Scientist: What stands out at the site on this thiamine-binding protein from Actinomycetota?

Colleague: A glycine near the end of a helix. Having no side chain, it leaves the backbone open to an approaching antibody.

Scientist: The target sequence is: MIVEIQVLPSPAGTPGGRWEHVEAALTLIKGSGLSYEVGPMGTSIEGEPDELWPLLRRVHEATLASGAEGVISVVKISESRLDERRTTMAQLVGPWRS

The starting antibody Fv is: VH: QVQLVQSGAEVKKPGSSVKVSCKASGGSFRTFSISWVRQAPGQGLEWMGWIIPKYDFTNYAQKFQGRVIITADESSNTAYMELNSLKSEDTAVYYCAKHEISSSRSSSDSLFFALDIWGQGTMVTVSS VL: DIVLTQTPLSLPVSLGDQASISCRSSQSLLDSNGNSRLHWYLQKPGQSPKLLIYKASNRASGVPDRFSGSGSGTDFTLKISRVEAEDLGVYFCSQYSGNFRSTFGAGTKLELK

Co-folded model of the target and the binder:
Amino acid sequence: MIVEIQVLPSPAGTPGGRWEHVEAALTLIKGSGLSYEVGPMGTSIEGEPDELWPLLRRVHEATLASGAEGVISVVKISESRLDERRTTMAQLVGPWRS
Amino acid sequence: QVQLVQSGAEVKKPGSSVKVSCKASGGSFRTFSISWVRQAPGQGLEWMGWIIPKYDFTNYAQKFQGRVIITADESSNTAYMELNSLKSEDTAVYYCAKHEISSSRSSSDSLFFALDIWGQGTMVTVSS
Amino acid sequence: DIVLTQTPLSLPVSLGDQASISCRSSQSLLDSNGNSRLHWYLQKPGQSPKLLIYKASNRASGVPDRFSGSGSGTDFTLKISRVEAEDLGVYFCSQYSGNFRSTFGAGTKLELK
């Protein structure tokens, strides 16, 4: 399962820093040990459903916990019923990243 | 140098609660994760949970879910572990330990939670 | 939860011997960077644990070079090239992966014959 999450807090930053909400989200994603890729409009993460669904919830909630008045999270989810047809993030990006 | 200093030994009755403190010195508490690990007499190490004080993130071992509460007070640079509904098998030395949190945004970075500094331990004895 | 199995549970040695301790994980500990999130600790009698090796093979600050870690994924080894008296105690492997939960191996007691 591959997901992409973008958090859109209101207000966008904190008194502690413009990027503090992004740092909170990345801390959780790094702590998960799952494969991830930071993009300009969101972060892509690869894992099993039982790993990713709880992580997505925690990433969304982290923005509110760090002091945002509200948050919109945009989540894209890719999942295949047949494991033999699954494409990993490494297969999608790896040959073009070296 | 970072040091973690824990509160003193406690003797508790079954059914009561204990709250152990862990004060950090020589570094910013906001840059740490704090884990709590216990060791029953003659036994191995058992991880209980962690907190990232900067974000107030917590996670608990399944065994302790619902009985343990880990908190932090940034103003005093102190983390706390509260264990409720104590039983005789909760008799153990309780350690706090830390790992430095990376703030890098690079996709090549990852957190690995190696506990590089440990407190001296707090003996909690549960007896009638 | 990920189970870490340490072998042996007790390792009697003479000073100057080479010692080898195994830790096997029920699941791969590789992260997205190819690092294995497996760590080694030494607990000397009456003391708090101390970090020896992090990410399978990296010595912590102040750890002598007679300690080395190897392995990847599921199978890991801690080696001591020449055991000294200060090396006696209990060795634990630990992991952090998956659901933000850590576990420890049962420990290996390094003791004199």

Numbering runs sequentially along each chain, and residues without a chain label are the target's. How do the two meet?

Colleague: Heavy-chain F113 and light-chain Y96 and F100 gather around that glycine, G31. Heavy-chain F57 covers A24, L28 and A62, and heavy-chain R30 forms a salt bridge with E20. All structures and outcomes here come from computational predictions assessed at the interface, not from measurements.

Scientist: With that design as the reference, what do heavy-chain R105Y and light-chain Y96F do?

Colleague: They are expected to hurt, so the reference stays. Heavy-chain R105 only grazes L26 and V38, whereas light-chain Y96 hydrogen-bonds to the G31 backbone. Phenylalanine lacks the hydroxyl, which may matter, but the mutant has no reliable pose to inspect.

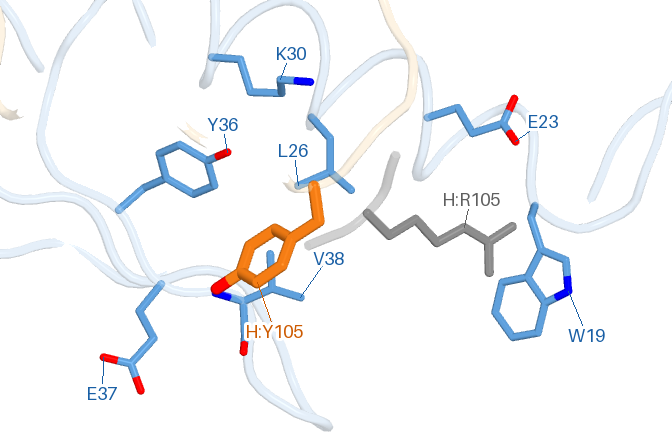
Heavy-chain R105Y near L26 and V38, with the old side chain gray, the new one orange and target residues blue. Dashes in these pictures mark polar contacts in a single prediction; some don't hold up in repeat predictions, and the text doesn't count them.

Scientist: What about heavy-chain K54G and F57V with light-chain S97A?

Colleague: That is a predicted loss, and it is dropped. Heavy-chain K54 and light-chain S97 make only marginal contact. Valine may be too short to replace the ring over A24, L28 and A62, though the mutant's placement is uncertain.

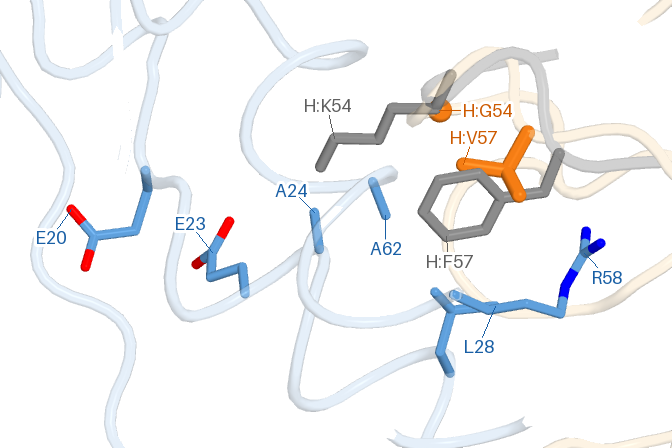
Heavy-chain F57V and K54G near E20, E23, A24, L28 and A62.

Scientist: And heavy-chain F57L with R105Y?

Colleague: The modelled interface improves, making this the reference. In CDR-H2, leucine covers the same hydrophobic patch as phenylalanine. In CDR-H3, the tyrosine lies against L26 and T27 and hydrogen-bonds to T27, while heavy-chain Y55 gains contact with E20 and a hydrogen bond to E23. Either mutation could be responsible.

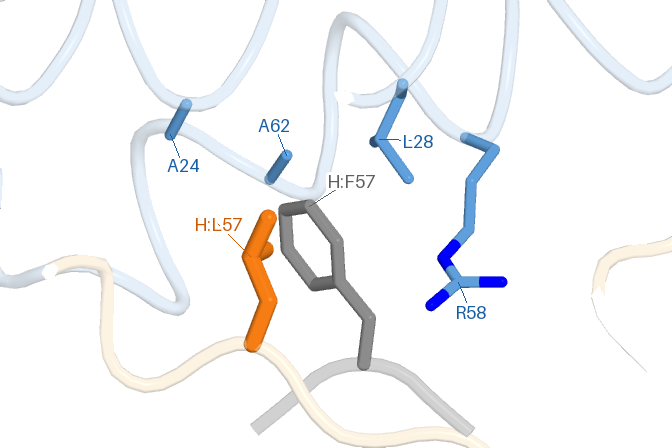
Heavy-chain F57L beside A24, L28, R58 and A62.

Scientist: How do heavy-chain S102P, Y105R and S106K fare?

Colleague: They give a predicted gain and are carried forward. The restored arginine gives up the tyrosine's contacts, but proline rests against T27 and K30, which serine hardly reached, and the lysine makes a backbone hydrogen bond with K30. Proline may also stiffen this long CDR-H3 loop.

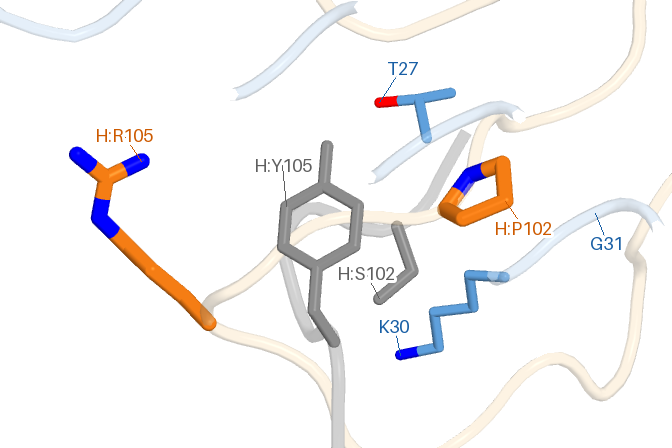
Heavy-chain Y105R and S102P near T27, K30 and G31, with the old binder laid onto the new pose.

Scientist: Suppose we combine heavy-chain L57F and H99R with light-chain G98H?

Colleague: The modelled interface deteriorates sharply, and the reference stands. The new histidine reaches E51 and phenylalanine keeps leucine's partners, while the arginine has no stable contact. However, the antibody shifts, losing the E20 salt bridge and the contacts of heavy-chain P102 with T27 and heavy-chain F112 with G31.

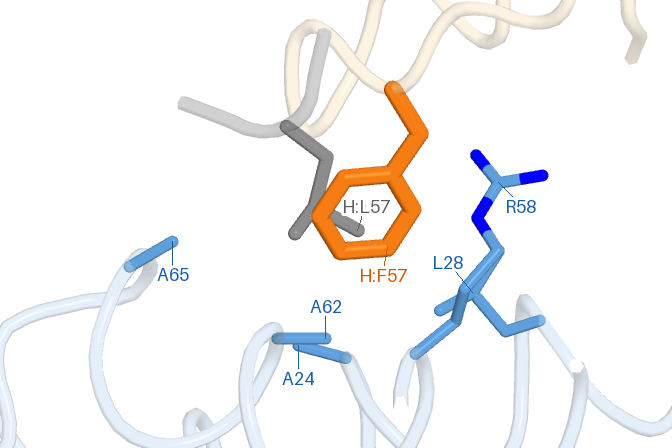
Heavy-chain L57F among A24, L28, A62 and A65.

Scientist: What about heavy-chain L57W with light-chain S32H, R37L and F100Y?

Colleague: This is expected to be a much weaker binder, so it is discarded. In the reference, light-chain S32 hydrogen-bonds to the backbone of G33 and L34, and light-chain F100 nestles among L28, G31, S32 and L55. Larger or more polar replacements may not fit, but no dependable pose emerges to show it.

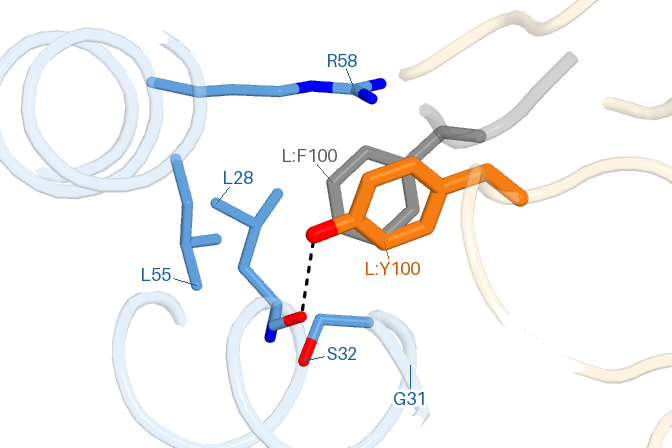
Light-chain F100Y beside L28, G31, S32 and L55.

Scientist: And heavy-chain F113L with light-chain G98H and S102T?

Colleague: The prediction is essentially unchanged, and we keep the reference. Histidine touches E51, whereas glycine only skimmed the target's S32. The other two positions make no lasting contact before or after.

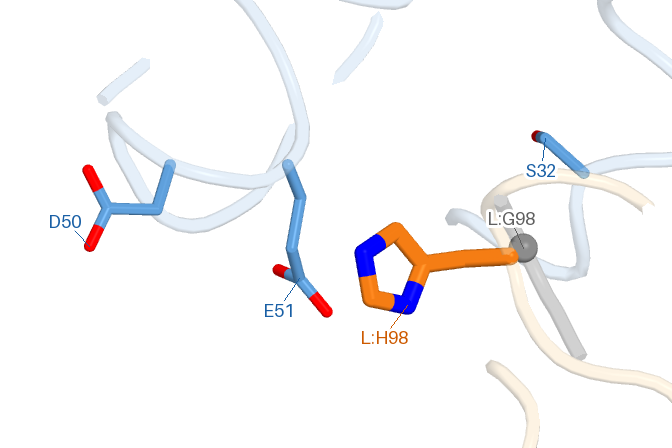
Light-chain G98H near the target's S32, D50 and E51.

Scientist: What happens with light-chain D31N and S102T?

Colleague: The pair is expected to hurt and is not kept. Asparagine sits against G33 just as aspartate does, and the threonine stays off the target. Neighbouring light-chain S32 loses a hydrogen bond to the G33 backbone, which may contribute.

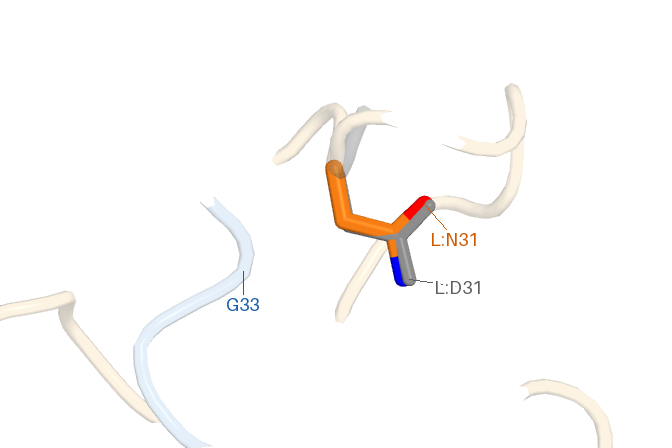
Light-chain D31N beside G33.

Scientist: How about heavy-chain D56S, L111D and F113L with light-chain G98H?

Colleague: These are expected to help, and they enter the reference. Histidine, which can donate or accept hydrogen bonds, now bonds to E51 and the target's S32 backbone and touches L34. The mutated heavy-chain positions make little or no contact. Since G98H also appears in mutants that bring no gain, its setting probably matters.

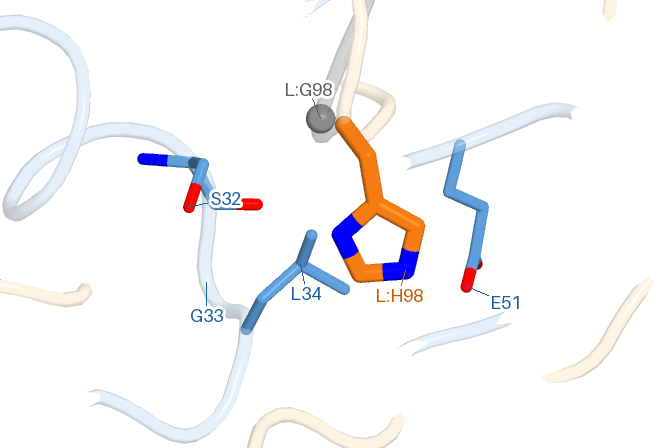
Light-chain G98H among the target's S32, G33, L34 and E51.

Scientist: What do heavy-chain L57F and S103T with light-chain D31N do?

Colleague: The modelled interface comes out about even, leaving the reference in place. Phenylalanine keeps the hydrophobic patch, threonine gains a backbone hydrogen bond with K30, and asparagine bonds to the G33 backbone. The pose shifts, bringing heavy-chain I52 and I101 onto T27 but giving up contacts with E20 and E23, apparently an even trade.

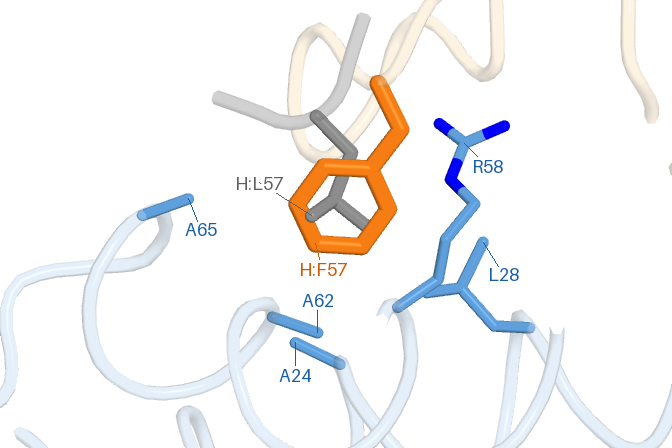
Heavy-chain L57F near A24, L28, R58 and A62.

Scientist: And heavy-chain L57R with light-chain D31E and F100L?

Colleague: That is a large predicted loss, and it is set aside. Arginine would bring charge to the hydrophobic patch, glutamate lengthens the side chain beside G33, and leucine removes the ring between L28 and L55. Any could be costly, and the pose is too uncertain to tell.

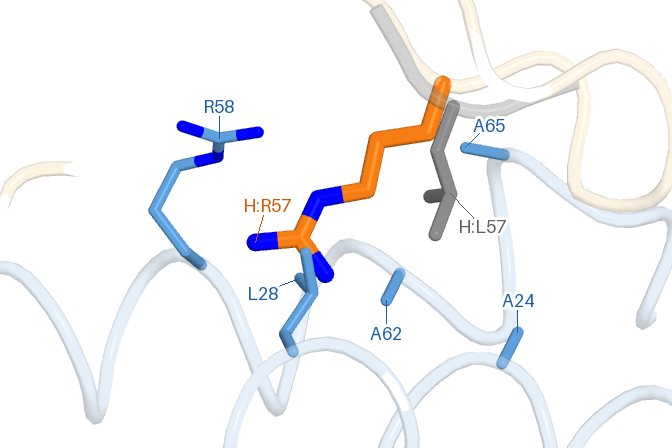
Heavy-chain L57R near A24, L28 and A62, with the mutant laid onto the earlier design's pose.

Scientist: What about heavy-chain L57F and L115F?

Colleague: The mutant is expected to be a far weaker binder, so the reference holds. The ring at heavy-chain 57 adds contact with A65, but heavy-chain P102 leaves T27 and G31, and heavy-chain Y55 loses its bond to E23. Heavy-chain 115 has no steady target contact either way, so its extra bulk might act by displacing CDR-H3.

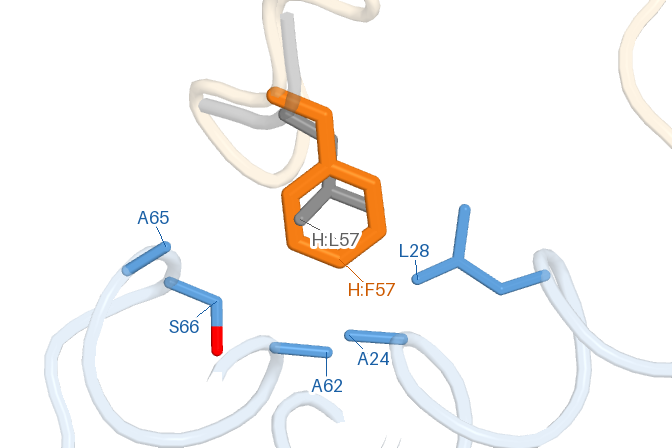
Heavy-chain L57F beside A24, L28, A62 and A65.

Scientist: And heavy-chain L57Y and P102I with light-chain S102Y?

Colleague: The modelled interface deteriorates badly, and none is kept. The heavy-chain mutations bring a hydroxyl to the hydrophobic patch and remove the proline lying against T27, K30 and G31. Light-chain S102 has no regular partner. Without a trustworthy pose, the cause stays open.

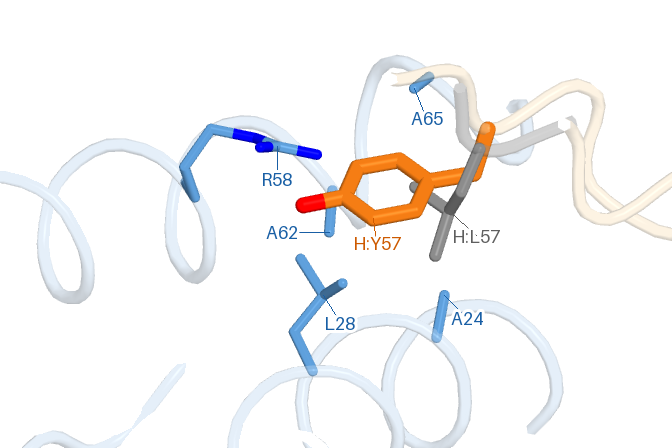
Heavy-chain L57Y near A24, L28 and A62, with the mutant laid onto the earlier design's pose.

Scientist: How do heavy-chain L57F and H99R fare with light-chain D31N?

Colleague: This is expected to be a stronger binder and becomes the reference. Phenylalanine keeps leucine's partners, and asparagine hydrogen-bonds to S35 and the G33 backbone, using an amide donor that aspartate lacks. The pose again trades E20 and E23 for heavy-chain I52 and I101 on T27. The arginine has no stable target contact, so any effect is presumably indirect. Each mutation also occurs in an earlier predicted loss, suggesting that the combination matters.

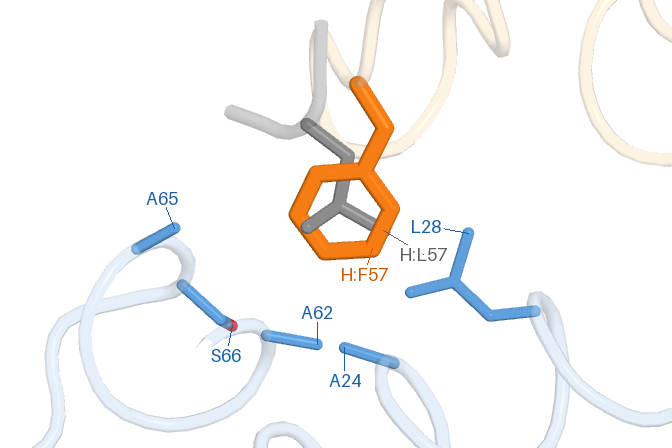
Heavy-chain L57F among A24, L28, A62, A65 and S66.

Scientist: What about heavy-chain P102G, R105L and S107G?

Colleague: They bring a large predicted loss and are dropped. In the reference, CDR-H3 runs along the target's strand, with heavy-chain R105 bonding to V38 and heavy-chain S107 to Y36. The mutant keeps the backbone-to-backbone bonds but loses those made by these side chains, along with most of its hold on K30. The glycines may also loosen the loop.

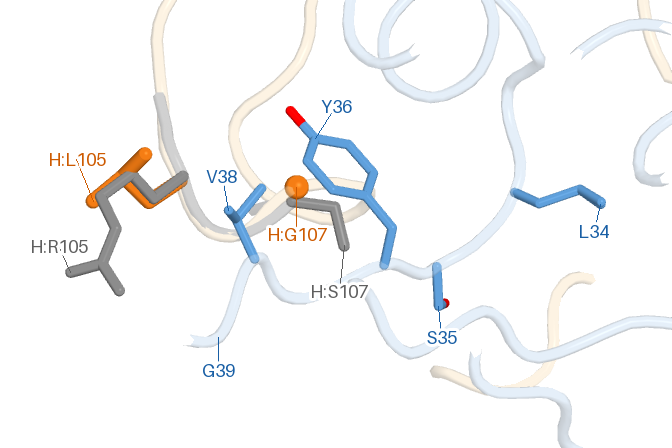
Heavy-chain R105L and S107G along S35, Y36 and V38.

Scientist: And heavy-chain S104Q and F112I with light-chain Y96T and S97T?

Colleague: These are expected to hurt greatly, so the reference remains. Heavy-chain S104 makes a backbone hydrogen bond with Y36, and light-chain Y96 bonds to the G31 backbone, while the other two contribute little contact. Threonine may be too short to reach G31, though no convincing pose is available to check.

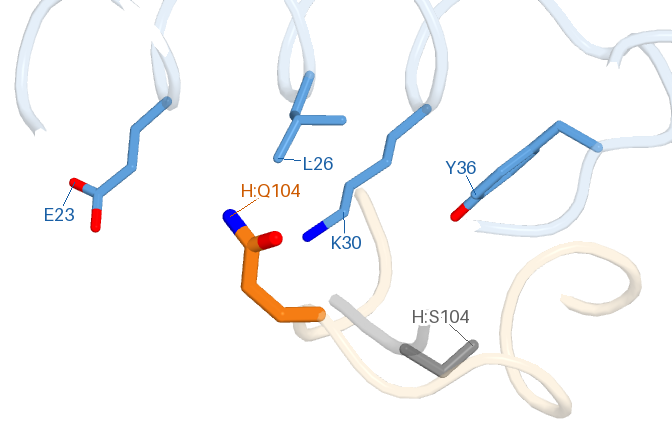
Heavy-chain S104Q near L26, K30 and Y36.

Scientist: Which design comes out best?

Colleague: The current reference, with a confidently modelled interface and a large predicted gain over the start. It carries heavy-chain D56S, H99R, S102P, S106K, L111D and F113L, plus light-chain D31N and G98H.

Its sequence is: VH: QVQLVQSGAEVKKPGSSVKVSCKASGGSFRTFSISWVRQAPGQGLEWMGWIIPKYSFTNYAQKFQGRVIITADESSNTAYMELNSLKSEDTAVYYCAKREIPSSRKSSDSDFLALDIWGQGTMVTVSS VL: DIVLTQTPLSLPVSLGDQASISCRSSQSLLNSNGNSRLHWYLQKPGQSPKLLIYKASNRASGVPDRFSGSGSGTDFTLKISRVEAEDLGVYFCSQYSHNFRSTFGAGTKLELK

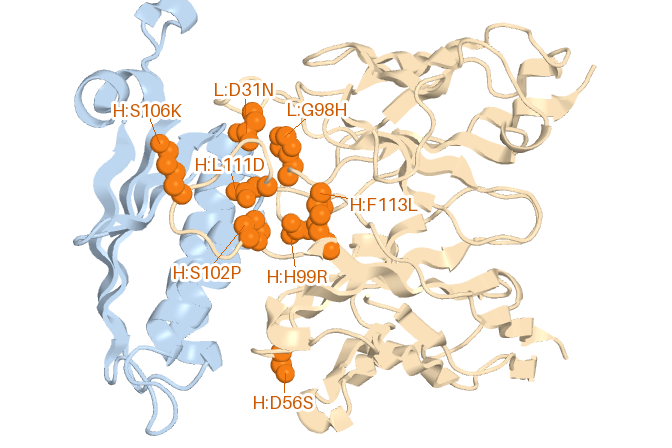
The final complex, with the target pale blue, the binder pale orange and side chains that differ from the start as orange spheres.

Scientist: So what does this target want from a binder?

Colleague: The predictions favor hydrophobic cover on the helices: phenylalanine or leucine at heavy-chain 57 over A24, L28 and A62, and light-chain F100 between L28 and L55. Heavy-chain Y55, I101 and P102 add nonpolar surface along T27 and K30, while heavy-chain T58 and N59 hydrogen-bond to R58.

At the exposed backbone and polar rim, they favor hydrogen-bonding side chains: heavy-chain R105 and S107 along the strand, light-chain Y96 at G31, and light-chain N31 at G33 and S35. Light-chain H98 and R37 meet the acidic E51, whereas the E20 salt bridge appears expendable.

They disfavor mutants with valine, tryptophan, tyrosine or arginine at heavy-chain 57, replacements for light-chain Y96 or F100, or loss of the proline at heavy-chain 102. Each of those changes comes with other mutations, so these are cautions inferred from combinations.